The target was the sulfurtransferase complex subunit TusD from Buchnera aphidicola: MKYVIIVMSSPYGGEKSRSAFLFSNNLLSLGHTIDIVFFYSHGVLNANSMIYVANDDCNILHEWEKLHQNFQVPLHICINSSLKRGLINHKQSVMLEYKRSHISSCFILSGFMELFHAIQKTDRVIQF

The starting design was an 80-residue minibinder: SSDKEEAKEMLKVLEKSNSPAAKALAKVVKAILDEEVPDPSKLQEIAVDVYESSSGGSSKPPKHSTLIQFIKFLIKIIKQ

The two are predicted to dock like this:
């Protein structure tokens, strides 16, 4: 089965982002595929590389990065959602002369057109 | 709020697309933004209408259930 996963939840203060990761990892372990994971709204905070995770309950960013590297899952982050929350990528940080980006390089800046194209080709859409 | 602004940007992107399905979806997004939220019982009919707009172009027909889930997502982000 092919899936599109939409993550709207912040990884902080709730369990939905962690559930999205666990669901995605289980799908891939069972031999299903994920066309994209699309991070929208507060979900873009899953990609934030500038947040220090004290006590390391679960470094969700590292878990998403491992998922991408192990299974080649495309991780898409909504451009407008990230900008509104003060997250910039590598290209933007270089242009603005910042020393580092706020978004892990494993994530691709994306938009609703890319999401819509994935939805047209997938078998199931799951939202967290 | 910011989610409504992001839906407005999505509308602009969909309207500029040459895809008939994207243009049909743009009409749905505009209706939701104008507070004409579709009745949940009508979502199957809406999905059929959007994909019939693209009927001449695809060798892999999209599943209506995935479009319905996407429309539910749009309603949620706009009406939060």
């Amino acid at each position: 089965m092919k899936y599109v996963i939409i993550v709207m939840s912040s990884p902080y203060g709730g369990e939905k982002s962690r559930s999205a990761f666990l669901f995605s990892n289980n799908l891939l372990s069972l031999g299903h595929t994920i066309d994209i994971v699309f991070f929208y709204s507060h979900g873009v905070l899953n990609a934030n590389s500038m947040i220090y995770v004290a006590n390391d309950d679960c470094n969700i960013l590292h878990e998403w990065e491992k998922l991408h590297q192990n299974f080649q899952v495309p991780l898409h982050i909504c451009i407008n959602s990230s900008l509104k929350r003060g997250l910039i990528n590598h290209k933007q940080s270089v242009m603005l002369e910042y020393k580092r980006s706020h978004i892990s390089s494993c994530f691709i800046l994306s938009g609703f057109m890319e999401l819509f194209h994935a939805i047209q080709k997938t078998d199931r859409v799951i939202q967290f | 709020s910011s989610d409504k602004e992001e839906a407005k940007e999505m509308l602009k992107v969909l309207e500029k697309s040459n895809s008939p399905a994207a243009k049909a979806l743009a009409k749905v997004v505009k209706a939701i933004l104008d507070e004409e939220v579709p009745d949940p019982s009508k979502l199957q009919e809406i999905a059929v209408d959007v994909y019939e707009s693209s009927s001449g172009g695809s060798s892999k027909p999209p599943k209506h259930s995935t479009l319905i889930q996407f429309i539910k997502f749009l309603i949620k982000i706009i009406k939060q």

The site on TusD combined hydrophobic helix residues (F112, M113, L115, F116, I119), neighbouring I6, M8, Y40 and V125, and a polar patch (N80, S81, K84, R85). The binder met it mainly through helices 1 and 4. All structures and binding outcomes here were predicted from modelled interfaces, not measured.

## Variant 1

Q44E changed a residue in binder helix 3 that had no steady target contact. Predicted binding stayed about where it was. The glutamate also made no contact, and the starting design remained the parent sequence.

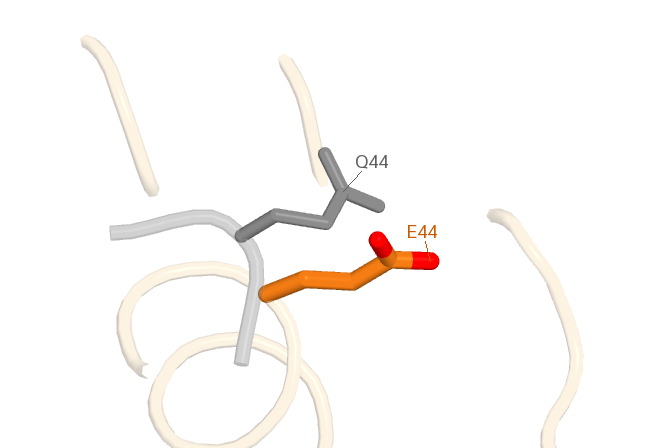
Q44E, with the old side chain gray and the new orange; target residues, blue in other close-ups, are too distant to appear. Only one of the repeated predictions is pictured each time, with dashes for its possible hydrogen bonds; the discussion ignores those that don't recur across predictions.

## Variant 2

I77V shortened a helix 4 side chain resting on target M8 and Y40. Carrying it, the binder was predicted to bind much like the parent sequence, which was retained. Valine kept only Y40, suggesting that the M8 contact was dispensable.

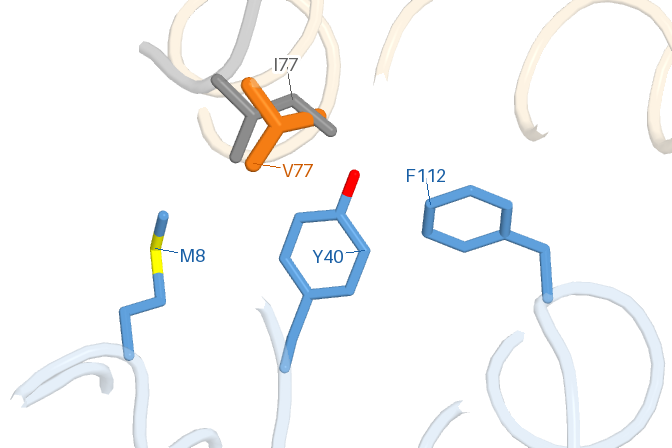
I77V beside target M8, Y40 and F112.

## Variant 3

T66P and Q69K altered helix 4. T66 had hydrogen-bonded to the target I119 backbone and touched T122, R124 and V125; Q69 had touched target V125. The computed result was improved binding, and this became the parent sequence.

P66 lay against target T122 and D123, K69 kept V125, and binder E6 exchanged its hydrogen bond to target S81 for one to the F112 backbone. The binder may have settled differently, though neither mutation could be credited alone.

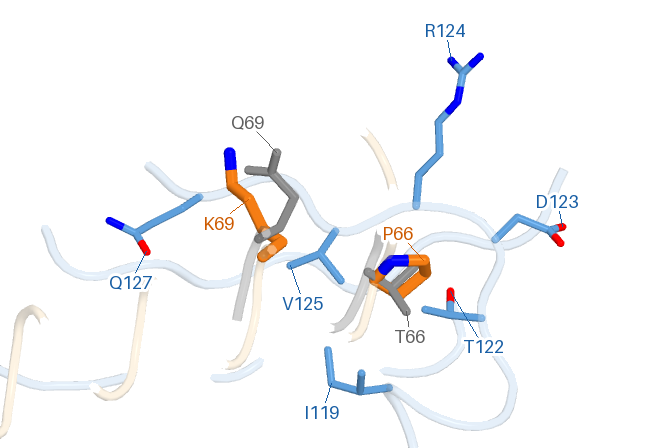
T66P and Q69K near target I119, T122, D123 and V125.

## Variant 4

L74F and I77L changed helix 4 residues that both touched target F112, with I77 also meeting Y40. With this pair, predicted binding got far worse. No reliable pose emerged, though crowding around F112 was one possible cause.

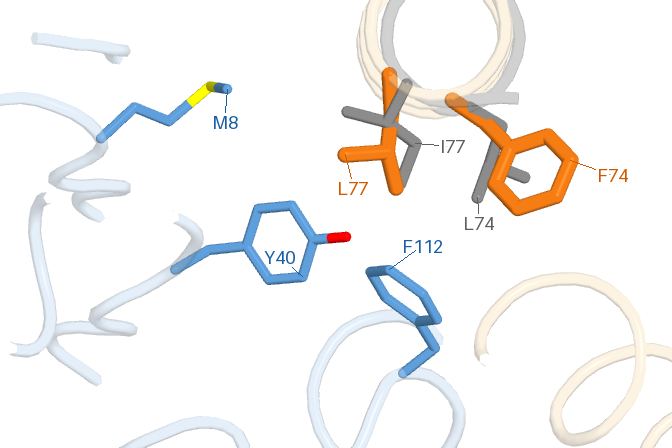
L74F and I77L with target M8, Y40 and F112.

## Variant 5

S2R, E6D and I77E came together. In helix 1, S2 had contacted target N80 and K84, and E6 had hydrogen-bonded to N80 and the F112 backbone; I77 had touched target Y40 and F112. The variant was predicted to be a far weaker binder than the parent sequence and could not be placed confidently. Aspartate's shorter reach or a charge among aromatic rings might have been responsible.

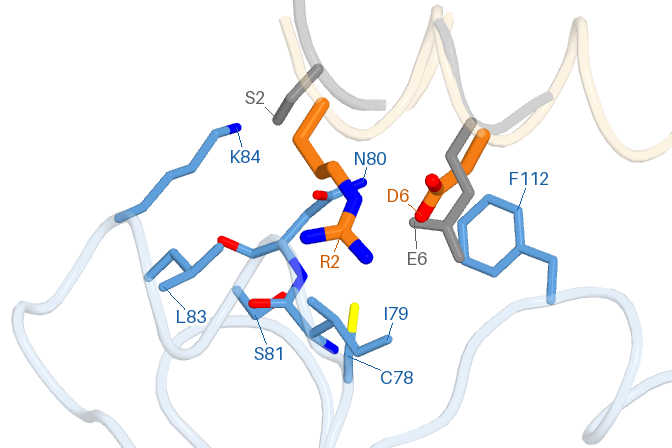
E6D and S2R, laid onto the earlier pose, near target N80, K84 and F112.

## Variant 6

E6Q, L25W and K76R altered the hydrogen-bond partner of target N80 and F112, a helix 2 contact with target F116, and a lysine grazing target M8 and Q127, respectively. The modelled result was a large loss of binding.

Q6 kept the backbone bond but lost the one to N80, W25 added target Q120, and R76 rested on M8. Binder L74 left F112. The missing bond or tryptophan's bulk could have contributed.

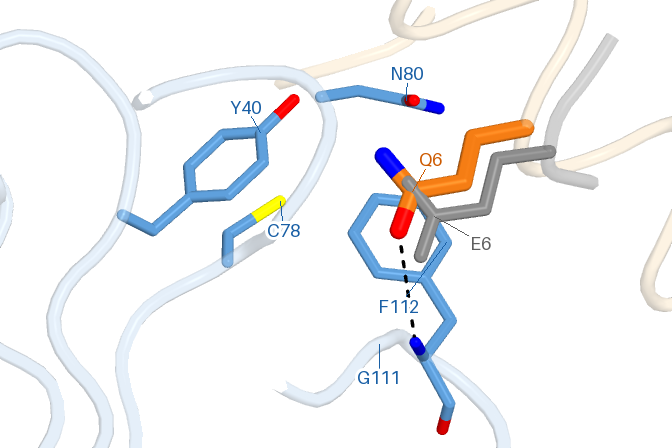
E6Q among target Y40, C78, N80 and F112.

## Variant 7

A21F and A22Q enlarged helix 2 residues with no steady contacts, while P66W replaced the proline against target T122 and D123. Here, computed binding got worse. F21 reached target F116, Q22 brushed it, and W66 met target F116, I119 and Q120. The added contacts did not explain the decline.

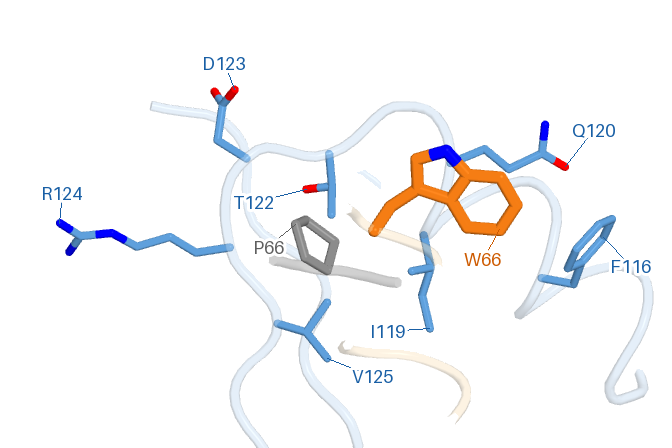
P66W near target F116, I119, Q120 and T122.

## Variant 8

I77F put a ring where isoleucine had touched target Y40 and F112. Carrying it, the binder was expected to be far weaker than the parent sequence. F77 kept only Y40. The space probably suited a compact branched side chain better than an aromatic one.

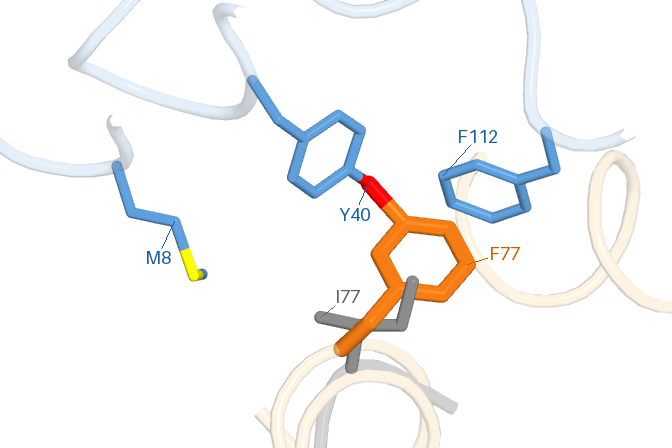
I77F beside target M8, Y40 and F112.

## Variant 9

L74T made the leucine against target F112 smaller and more polar. The predicted result was a large loss of binding. T74 had no steady contact, and binder M10 lost target F116, suggesting that leucine had helped seat the surrounding hydrophobic face.

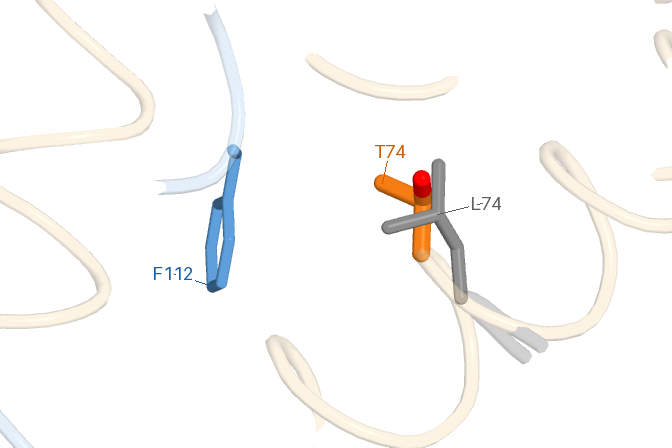
L74T beside target F112.

## Variant 10

I77V returned, now in a parent sequence where I77 touched target Y40 and F112. Modelled binding again stayed about level, and the mutation was not kept. Valine held both contacts, consistent with a preference for beta-branched hydrophobic residues here.

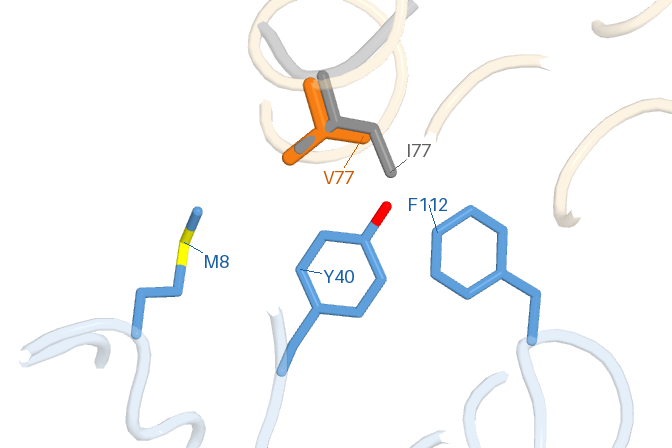
I77V with target M8, Y40 and F112.

## Variant 11

D3F replaced a helix 1 aspartate that hydrogen-bonded to target Y40. With it, the binder was predicted to be stronger, and it became the parent sequence.

F3 bonded to Y40 through its own backbone and lay against target F112, probably adding hydrophobic burial without sacrificing the polar link. Binder S2 gained a hydrogen bond to target S81, although P66 and L74 lost their contacts.

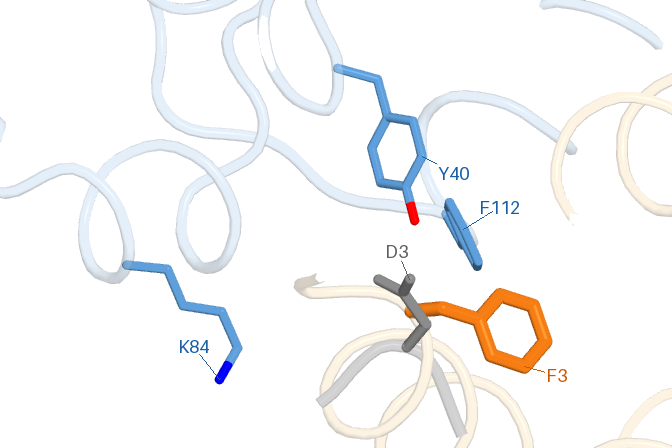
D3F near target Y40, K84 and F112.

## Variant 12

S17E added charge at a binder loop position with no steady contact. The computed result was a loss of binding. E17 only grazed target M113 and H117; a carboxylate beside methionine may have been unfavorable, but the evidence was thin.

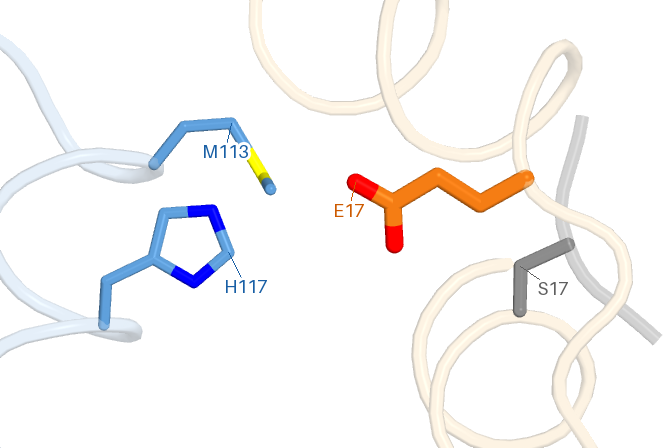
S17E near target M113 and H117.

## Variant 13

S2E, S17E and A31R were combined. S2 had touched target N80, S81 and K84, hydrogen-bonding to S81, while S17 and helix 2 residue A31 had no steady contacts. For this set, predicted binding got better, and all three entered the parent sequence.

E2 formed salt bridges with target K84 and R85 and lay against Y40, N80 and S81, while binder E5 lost its bridge to K84. E17 and R31 made no steady contact. Charge pairing by E2 was a plausible explanation, but it was not tested alone.

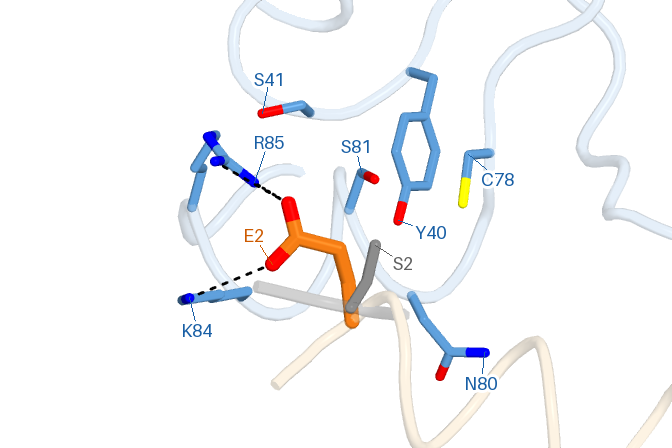
S2E among target Y40, N80, S81, K84 and R85.

## Variant 14

S1L, V13T and F73K changed the free N-terminal residue, a helix 1 contact with target M113, and a helix 4 ring against target I6, F112 and L115. This binder was expected to be far weaker than the parent sequence. Its placement was uncertain; burying lysine in a hydrophobic patch was a likely, unproven cause.

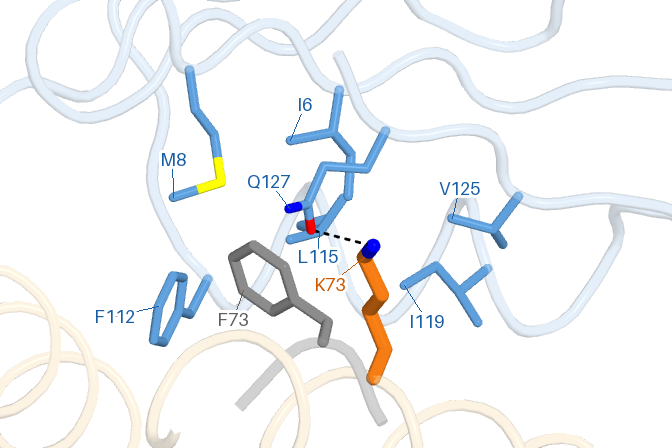
F73K near target I6, F112 and L115.

## Variant 15

S1Y, E6S and I77H came next. S1 had no steady contact, E6 touched target C78 and G111 while bonding to N80 and F112, and I77 touched target M8 and Y40. The modelled result was a large loss of binding.

Y1 reached target K84, S6 kept the N80 bond but lost the F112 backbone bond, and H77 lost Y40. Either loss could have mattered.

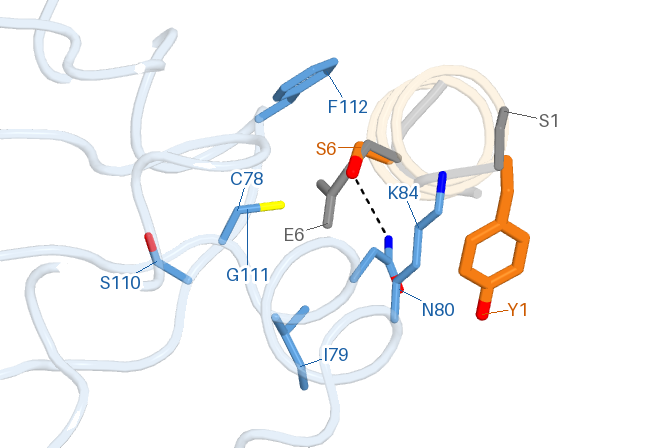
E6S and S1Y near target C78, N80, K84 and F112.

## Variant 16

E5R, P40D and P66V changed a helix 1 contact with target N80, a noncontacting helix 3 residue, and the proline against target I119 and Q120. Predicted binding got far worse, with no dependable pose. Repulsion near target K84 or altered helix geometry were possible reasons.

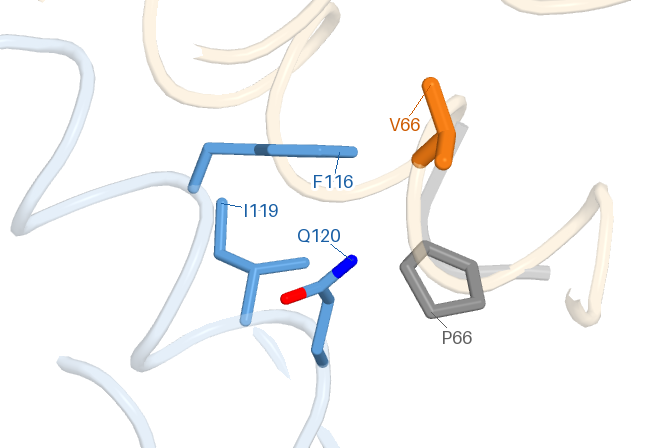
P66V, laid onto the earlier pose, near target F116, I119 and Q120.

## Variant 17

M10V shortened a helix 1 side chain spanning target F112, M113 and F116. Carrying it, the binder was computed to be weaker than the parent sequence. V10 kept F112 and M113 but missed F116, suggesting that methionine's reach was useful.

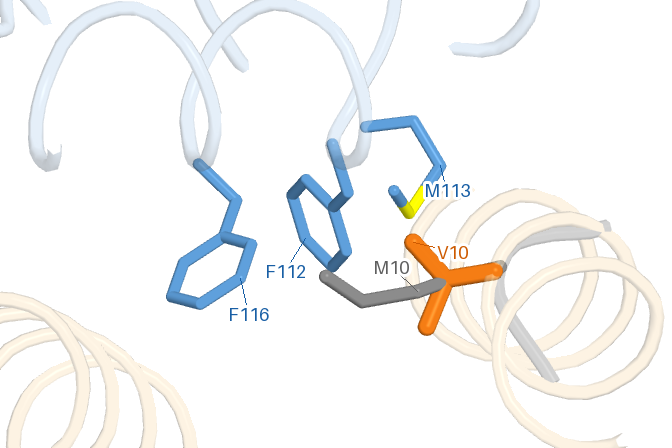
M10V beside target F112, M113 and F116.

## Variant 18

K60P changed a binder loop residue with no steady target contact. The predicted result was essentially no change in binding, and it was not kept. Proline also stayed clear of the target, which probably explained the tolerance.

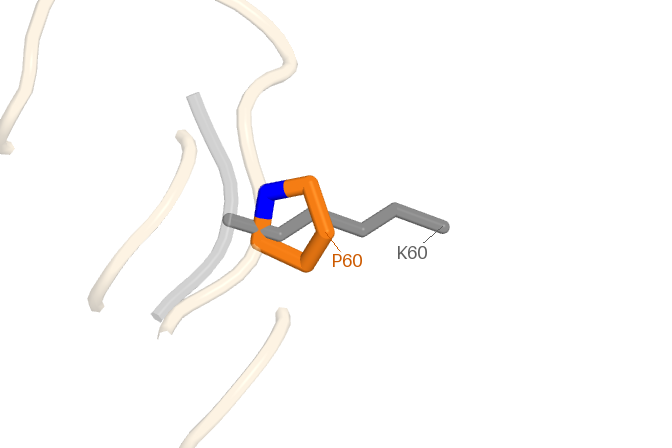
K60P, with no target residue close enough to draw.

## Final design

Variant 13 was the best overall, carrying S2E, D3F, S17E, A31R, T66P and Q69K. Its interface was modelled confidently, and it was predicted to bind far better than the start.

Its sequence was: SEFKEEAKEMLKVLEKENSPAAKALAKVVKRILDEEVPDPSKLQEIAVDVYESSSGGSSKPPKHSPLIKFIKFLIKIIKQ

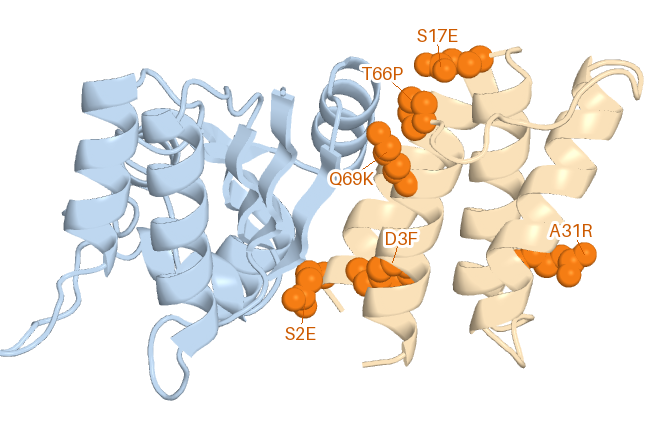
The final complex, with the target pale blue, the binder pale orange and side chains differing from the start as orange spheres.

## What the predictions favored

On binder helix 1, the predictions favored phenylalanine at 3 against target F112 and a long hydrophobic residue at 10 spanning F112, M113 and F116. Glutamate at 2, paired with target K84 and R85, and at 6, bonded to N80 and the F112 backbone, had support only from combined mutations.

On helix 4, they favored leucine at 74 and isoleucine or valine at 77, the latter position lying against target Y40. Combined mutations also supported proline at 66, lysine at 69 near target V125, and phenylalanine at 73 against target I6, F112 and L115.

The predictions argued against valine at 10, threonine at 74, phenylalanine at 77 and S17E on its own. Less directly, they discouraged shortening residue 6 or putting charge into the hydrophobic face at 73 or 77.